Substitutions in an antibody Fv modelled against a GreA/GreB domain protein

The target was a bacterial transcription elongation factor GreA/GreB C-terminal domain-containing protein.

Target sequence: MQTVAAVVPARARAQAKDRVELGCRVVVREARSRRAHTLTLVSPGEADPERDHISTESPLGQALLGRRLGESITIRAPIGELQYHIIEIT

Starting Fv, numbered sequentially along each chain: VH: QVQLQESGPGLVKPSQTLSLTCTVSGYSISDGYDWNWIRQHPGKGLEWIGYISYSGLTRYNPSLKSRVTISRDTSKNQFSLKLSSVTAADTAVYYCARDGGGEDYWGQGTLVTVSS VL: DVVMTQSPLSLPVTLGQPASISCRSSQSLLDSTGYTSLEWFQQRPGQSPRLLIYGVSNRASGVPDRFSGSGSGTDFTLKISRVEAEDVGVYYCYQARGTPYTFGQGTKLEIK

A model of the two together, with the target as the first chain:
């Protein structure tokens, strides 16, 4: 475990980019359509559907917050439940 | 049985706004998928313009900058394209499409010519 | 933007013979879930484009099994095992890994 110079625990390098937070740009792929969407999580007053800015209080925003790269989320839509895969966080 | 049909003027003068509507039958545009506009230039092939999602979120090709607006009228099951300040470079066949999944649906395409 | 580059741009082929079209992407199309967002479309003369292949190698509904796709990461190939007269048209590769979604330049397949 302890070495003179060569060992740094991987845990010490954990990055916020591995989890979705307010202000993150997130790419999701919808499982049925397989289309990737780029979304930016913003506060409710900054939401703008025409610019892919979604509120952290929206169903999609709430489902994304705190999730990690590679995780799936499910949201309810009129046609049933939609599944999204998180494929990028920046 | 999903069908998409483009409509709008086939001739637009330079500097004006190109406006097209896609009428969708057999599927509600608010139920799922992304609803796309794609164009095909003579000699250049296909270019994605943008989409409006089932939930109303939009995304546009940066190459068209702020000249593009895609909107919808869910009561008519229609979505529309506006492209402002057109030039001859905007002459193309315009398609509406729901792509993705194991099946895709495209309109038949409508030629829009930008000419004096 | 992800640039998609096809070769050849023109492909004359003899009926009954195989055809192969190459596509390269400027960035990997593989995502963290293991899915690769590469598709192939066919456009017959006078028609709208039609999905042939999605996810590199999966045939869309109604597409004959003489069409197949392969590749990984940034290099992809569409193959037609035995070209038929109805296969005349332009073939496009397409990425949906991220917006803007982008097409290759197209490959025009003709019977010689």
């Amino acid at each position: 475990m302890q070495t003179v110079a060569a060992v740094v625990p991987a845990r010490a390098r954990a990055q916020a980019k591995d989890r979705v937070e307010l202000g993150c740009r997130v790419v999701v792929r919808e499982a049925r359509s397989r289309r990737a969407h780029t979304l930016t999580l913003v506060s409710p007053g900054e939401a703008d559907p025409e610019r892919d800015h979604i509120s952290t209080e929206s169903p999609l925003g709430q489902a994304l917050l705190g999730r990690r790269l590679g995780e799936s989320i499910t949201i309810r839509a009129p046609i049933g439940e939609l599944q999204y895969h998180i494929i990028e966080i920046t | 049985q999903v069908q998409l049909q483009e409509s709008g003027p086939g001739l637009v003068k330079p500097s004006q706004t190109l406006s097209l509507t896609c009428t969708v039958s057999g599927y509600s545009i608010s139920d799922g998928y992304d609803w796309n506009w794609i164009r095909q230039h003579p000699g250049k092939g296909l270019e994605w313009i943008g989409y409006i999602s089932y939930s109303g979120l939009t995304r546009y090709n940066p190459s068209l900058k702020s000249r593009v607006t895609i909107s919808r009228d869910t009561s008519k099951n229609q979505f529309s394209l506006k492209l402002s300040s057109v030039t001859a470079a905007d002459t193309a066949v315009y398609y509406c499409a729901r792509d993705g999944g194991g099946e895709d649906y495209w309109g038949q395409g409508t030629l829009v010519t930008v000419s004096s | 933007d992800v640039v998609m580059t096809q070769s050849p741009l023109s492909l004359p082929v003899t009926l009954g013979q195989p055809a192969s079209i190459s596509c390269r992407s400027s960035q990997s199309l593989l995502d963290s879930t293991g899915y690769t967002s590469l598709e192939w479309f066919q456009q017959r003369p006078g028609q709208s484009p039609r999905l042939l292949i999605y996810g590199v190698s999966n045939r869309a509904s109604g597409v004959p099994d003489r069409f197949s796709g392969s590749g990984s990461g940034t290099d992809f190939t569409l193959k037609i095992s035995r070209v038929e007269a109805e296969d005349v048209g332009v073939y496009y590769c397409y990425q949906a890994r991220g917006t803007p979604y982008t097409f290759g330049q197209g490959t025009k397949l003709e019977i010689k």

All structures and changes in binding described here were computed, not measured.

1. Variant G to D at heavy position 100 gave predicted affinity on a par with the starting design, which remained the baseline. In CDR-H3, the glycine had only grazed target S33, R34 and R35, whereas the aspartate formed a salt bridge with target R32. Heavy Y54 lost its hydrogen bond to target Y84, which may have offset that gain.

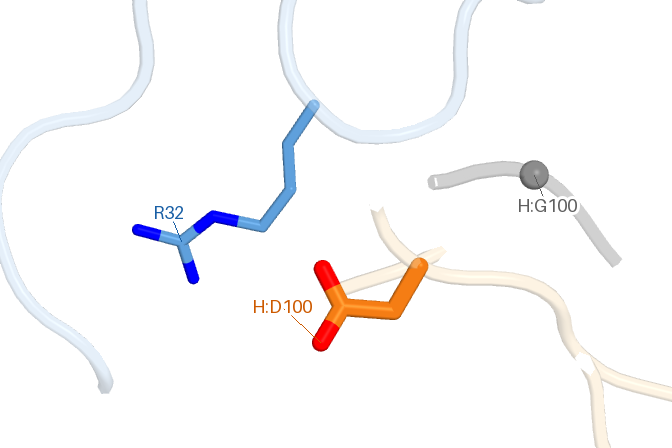
G to D at heavy position 100 near target R32, with the old binder laid onto the new pose (old side chain gray, new orange, target residues blue). Each close-up shows one of several predicted models, with close polar atoms joined by dashes; the text follows the consensus of the predictions, so the two can differ.

2. Under D to S at heavy position 99 and Y to W at light position 101, predicted affinity moved upward, and the variant became the baseline. The serine, in CDR-H3, gave up a salt bridge with target R35. The tryptophan, in CDR-L3, kept the tyrosine's contact with target R35 and hydrogen bond to the A36 backbone, and also lay against target A36 and H37. The broader ring plausibly covered this strand better, although this variant did not separate the changes.

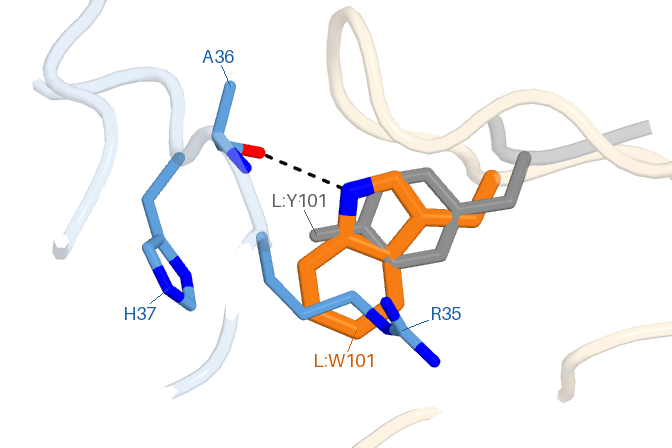
Y to W at light position 101, with target R35, A36 and H37.

3. With Y to V at heavy position 51, the modelled association deteriorated sharply. The CDR-H2 tyrosine had rested against target H37 and hydrogen-bonded to it. Valine, short and without a hydroxyl, scarcely reached the histidine, suggesting that both length and polarity mattered here.

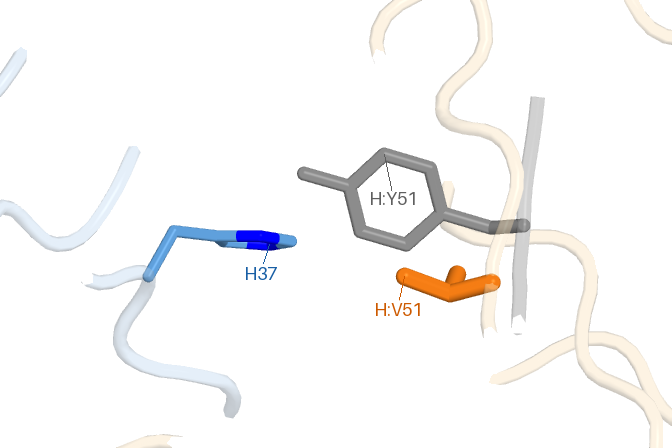
Y to V at heavy position 51, with target H37.

4. For E to T at light position 39, predicted affinity was much worse. The CDR-L1 glutamate had formed salt bridges with target R34 and R35, and the variant could not be placed reliably on the target. A shorter, neutral side chain probably left these arginines poorly compensated.

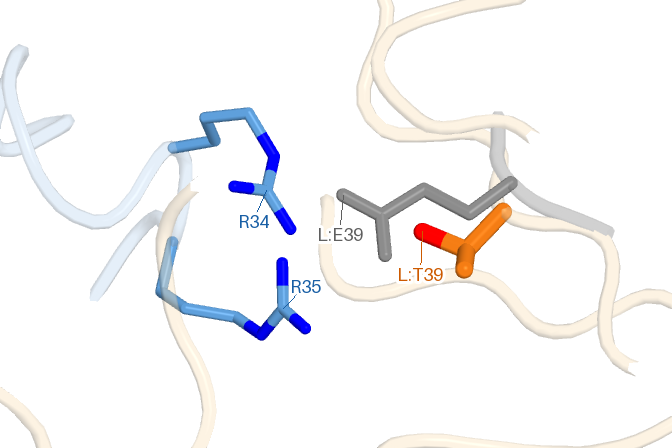
E to T at light position 39, laid onto the baseline pose with target R34 and R35.

5. Variant R to Y at light position 97 gave a predicted loss of affinity. The CDR-L3 tyrosine preserved the contact with target I87 but replaced the salt bridge to target E88 with a hydrogen bond. Charge pairing therefore appeared to contribute something that a neutral donor could not.

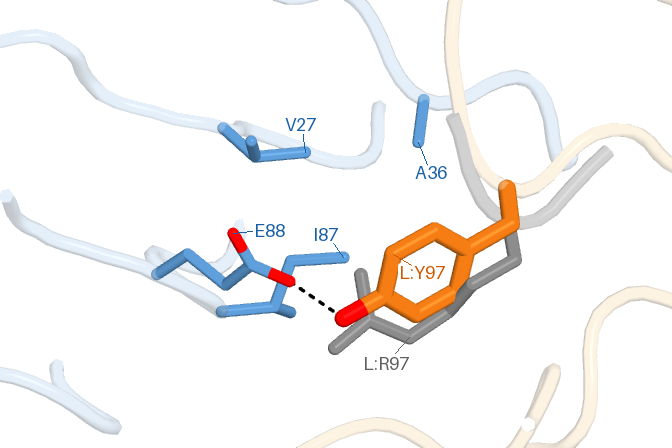
R to Y at light position 97, with target V27, A36, I87 and E88.

6. Under G to Q at heavy position 101 and G to V at light position 98, predicted affinity hardly moved, and neither change was kept. The glutamine retained the backbone hydrogen bond to target R32 and added packing against it, while the valine made no lasting target contact. Heavy S99 gained a hydrogen bond to target R35 and heavy T58 lost its backbone bond to target P49, so gains and losses may have cancelled.

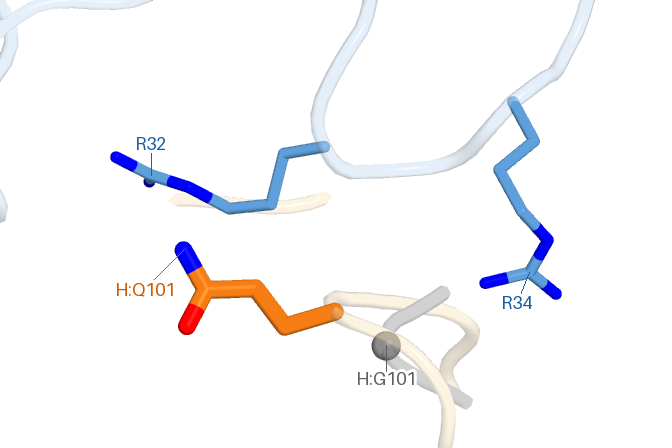
G to Q at heavy position 101, with target R32 and R34.

7. With D to N at heavy position 31 and S to R at light position 37, the modelled association deteriorated greatly, leaving no dependable pose. Heavy D31 had contacted target P78 and bonded to I79 through the backbone, both of which asparagine could in principle do. Light S37 had lain near target R29 and R34, where another arginine might cause repulsion or crowding, but neither change was tested alone.

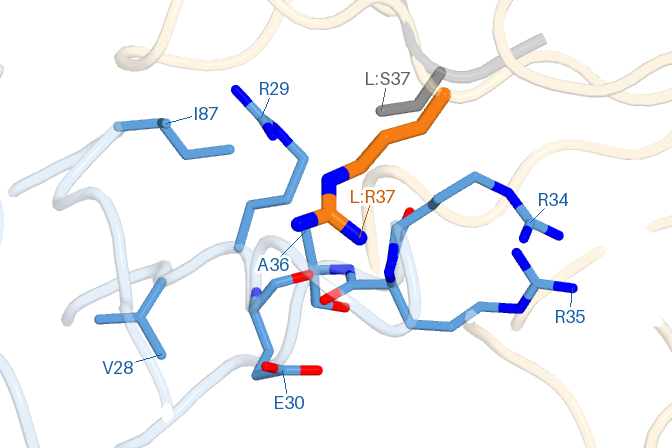
S to R at light position 37, laid onto the baseline pose with nearby target residues including R29, R34 and R35.

8. For T to L at heavy position 58, predicted affinity was maintained, and the baseline stood. The backbone hydrogen bond from CDR-H2 to target P49 survived. The threonine's side-chain bond to the P49 backbone gave way to leucine packing against target E50, apparently an even exchange.

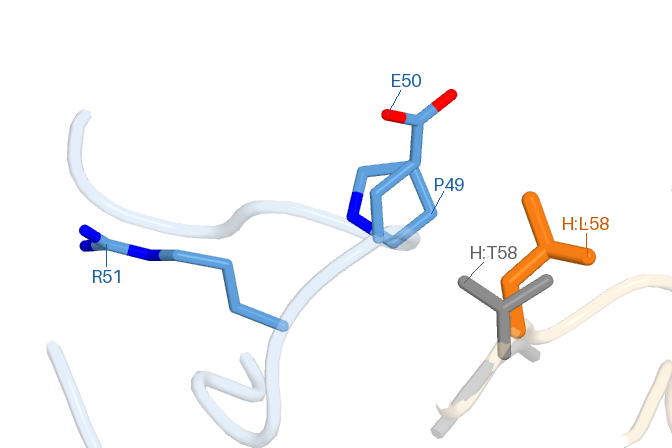
T to L at heavy position 58, with target P49, E50 and R51.

9. Variant Y to N at heavy position 60 with S to W at light position 32 gave a large predicted loss of affinity, and its placement was uncertain. Heavy Y60 had only brushed target E50, and light S32 had sat loosely beside target L69, G70, I86 and I87. Tryptophan may have been too bulky for that space, though the heavy-chain change could also have contributed.

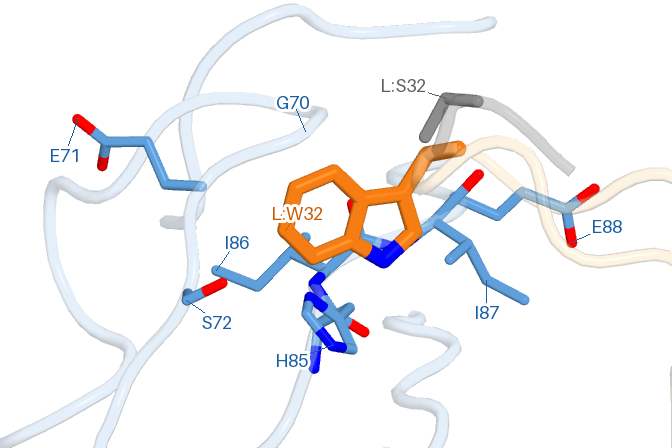
S to W at light position 32, laid onto the baseline pose with nearby target residues including G70, I86 and I87.

10. Under G to D at heavy position 100, now alongside heavy S99 and light W101, predicted affinity rose, and the change entered the baseline. The glycine had grazed target R32 and S33, and the aspartate only grazed R32, without the salt bridge of variant 1. At target R34, light Y35 gained contact and heavy D104 lost a salt bridge. These contacts did not explain the improvement, though restoring negative charge near the target's arginines may have helped.

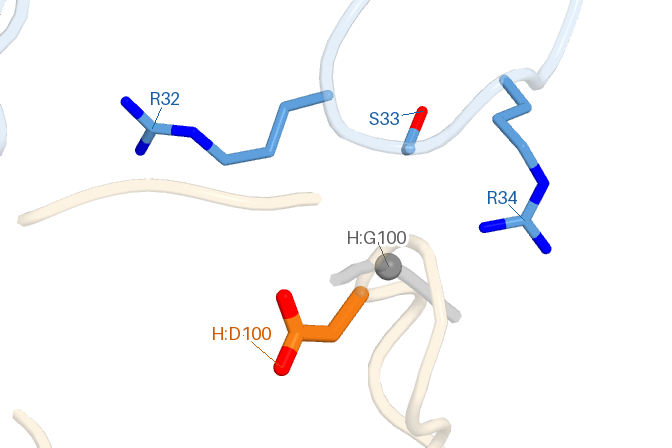
G to D at heavy position 100, with target R32, S33 and R34.

11. With S to L at heavy position 55 and G to R at light position 98, the modelled association weakened markedly. Both sites had been largely free of target contact; now the leucine grazed target Y84 and the arginine formed a salt bridge with target E88. However, heavy D31 lost its contact with target P78 and its backbone bond to I79. The new charge pair may have come at the price of a shifted fit.

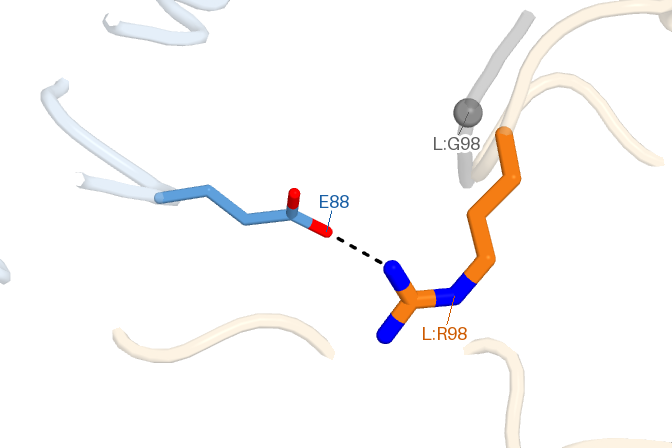
G to R at light position 98 near target E88, with the old binder laid onto the new pose.

12. For W to Y at light position 101, predicted affinity worsened greatly. The restored tyrosine still met target R35 and bonded to the A36 backbone, but the packing against A36 and H37 disappeared, as did the hydrogen bond from heavy Y51 to target H37. This reversal isolated the tryptophan's value in the current baseline and suggested that it had driven the gain in variant 2.

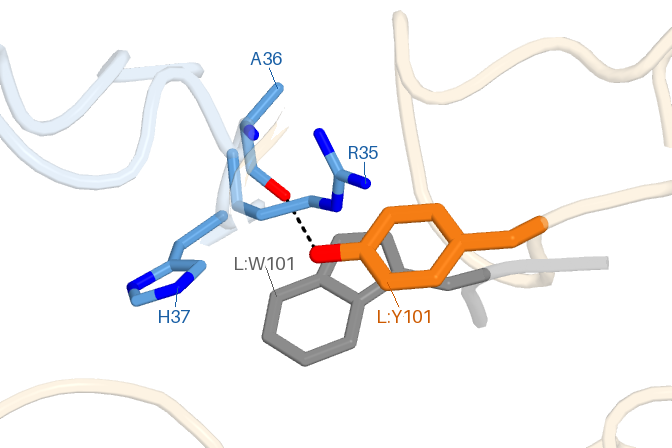
W to Y at light position 101, with target R35, A36 and H37.

13. Variant Y to K at heavy position 27 with R to Y at light position 97 gave a steep predicted loss, with no trustworthy pose. It removed an aromatic ring from beside target I79 and the arginine that had paired with target E88. The light-chain change alone had cost less on an earlier baseline, so a charged lysine facing isoleucine may have added to the penalty.

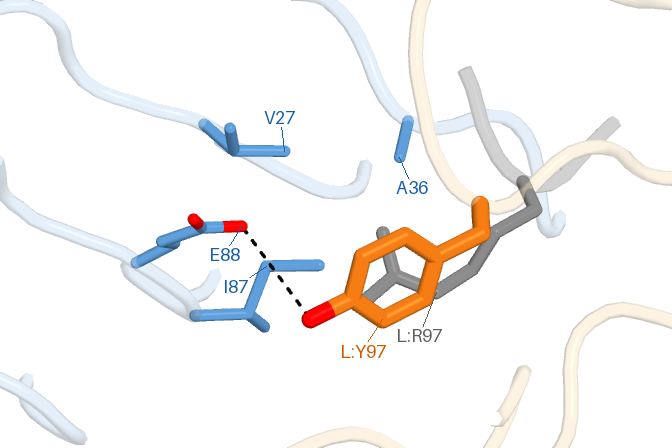
R to Y at light position 97, with target V27, A36, I87 and E88.

14. Under D to W at heavy position 34 and T to S at light position 33, predicted affinity fell a long way, and the complex was not modelled with confidence. Heavy D34 had been in faint contact with target H37, while light T33 had hydrogen-bonded to target R29 and touched H85. Serine preserved the hydroxyl, making crowding by tryptophan the likelier, though unproven, cause.

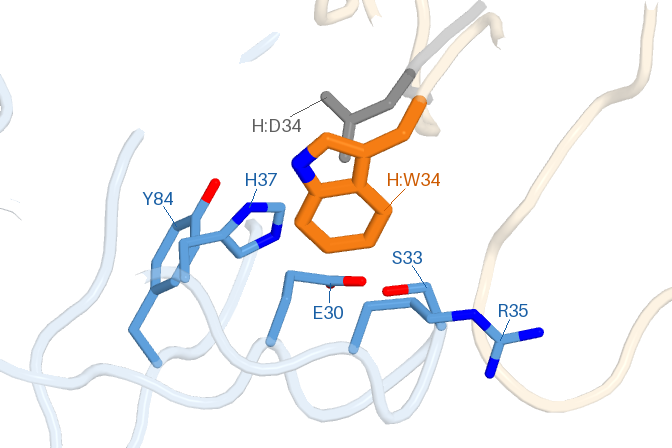
D to W at heavy position 34, laid onto the baseline pose with nearby target residues including S33, R35 and H37.

15. With G to W at heavy position 32 and D to I at light position 31, the modelled association deteriorated severely, and no reliable arrangement emerged. The glycine had lain just within reach of target I79, perhaps with little room for a ring. The aspartate had contacted target I87 and formed a salt bridge with R29, which isoleucine could not replace. Either change could have been responsible.

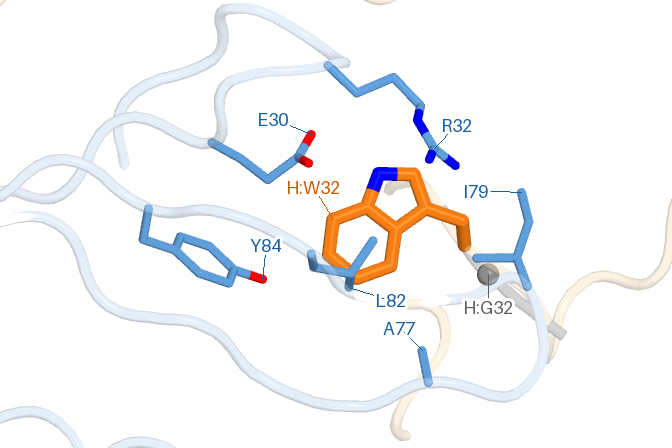
G to W at heavy position 32, laid onto the baseline pose with nearby target residues including R32, I79 and L82.

16. For S to V at light position 32 and T to Q at light position 99, predicted affinity improved, and both changes joined the baseline. Valine settled against target L69 and I87, nonpolar residues that serine had merely skimmed. Glutamine kept a hydrogen bond to the target T38 backbone, lost the threonine's other bond to T38, and reached target H37 with both packing and a hydrogen bond. Each change looked suitable, but their shares were unresolved.

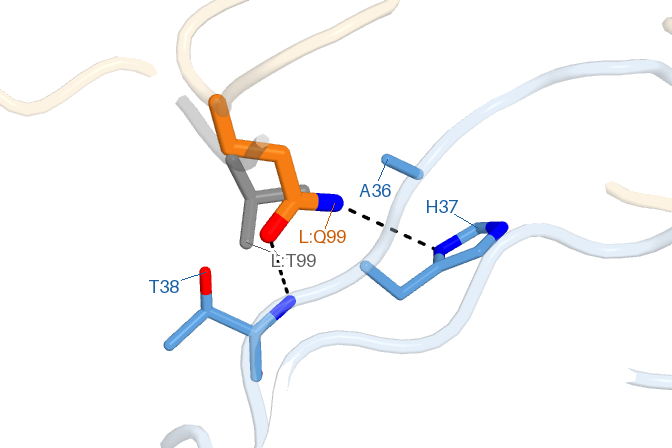
T to Q at light position 99, with target A36, H37 and T38.

17. Variant Y to F at heavy position 27 with D to E at heavy position 34 gave predicted parity and was not retained. Phenylalanine preserved the contact with target I79, suggesting that the hydroxyl was dispensable. The longer glutamate lay more closely against target H37 without evident benefit.

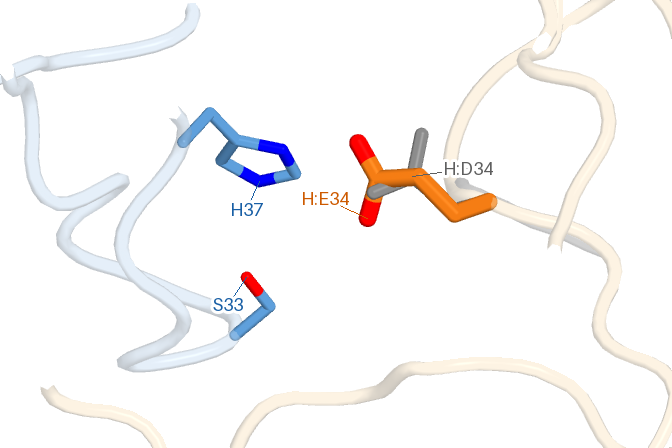
D to E at heavy position 34, with target S33 and H37.

18. Under Y to N at light position 35, predicted affinity stayed about level, and the baseline was unchanged. Asparagine contacted target R29 as the tyrosine had, so this CDR-L1 site did not seem to require an aromatic ring.

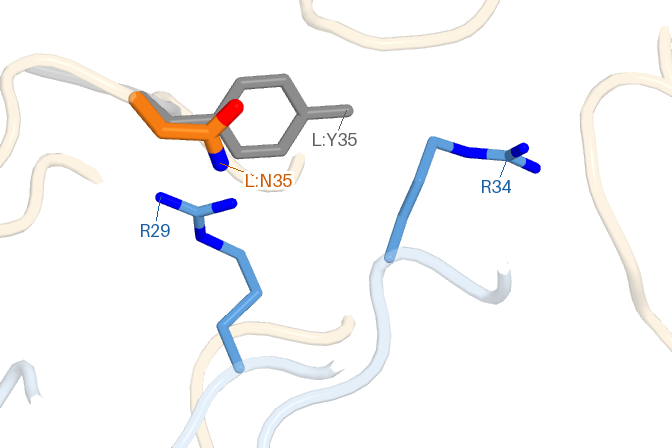
Y to N at light position 35, with target R29 and R34.

The best design was variant 16, with a confidently modelled interface and far better predicted binding than the start. It carried heavy S99 and D100 and light V32, Q99 and W101.

Final sequence: VH: QVQLQESGPGLVKPSQTLSLTCTVSGYSISDGYDWNWIRQHPGKGLEWIGYISYSGLTRYNPSLKSRVTISRDTSKNQFSLKLSSVTAADTAVYYCARSDGGEDYWGQGTLVTVSS VL: DVVMTQSPLSLPVTLGQPASISCRSSQSLLDVTGYTSLEWFQQRPGQSPRLLIYGVSNRASGVPDRFSGSGSGTDFTLKISRVEAEDVGVYYCYQARGQPWTFGQGTKLEIK

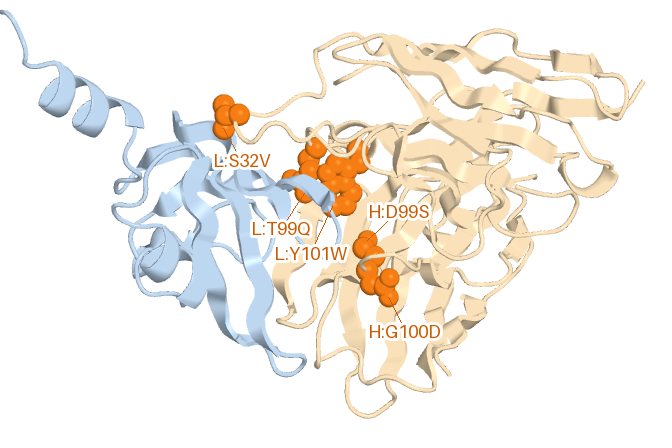
The final complex, with the target pale blue, the binder pale orange and side chains differing from the start as orange spheres.

The predictions favored a binder that covered the target strand from R35 to H37 with large aromatic residues, tryptophan at light 101 and tyrosine at heavy 51, and matched the nearby charges, with light E39 against target R34 and R35 and light R97 against target E88. Single changes supported each of these. Paired changes gave weaker support for an acid at light 31 facing target R29, a small nonpolar residue at light 32 beside target L69 and I87, a glutamine at light 99 reaching target H37, and an aromatic ring at heavy 27 against target I79. Aspartate at heavy 100 helped only in the later background, while heavy 58 and light 35 tolerated the substitutions tried.

The predictions disfavored shrinking the central aromatic residues or neutralizing light 39 or 97. Less certainly, they argued against tryptophan at heavy 32, heavy 34 or light 32, and against arginine at light 37 or 98. A new salt bridge did not by itself ensure better predicted binding.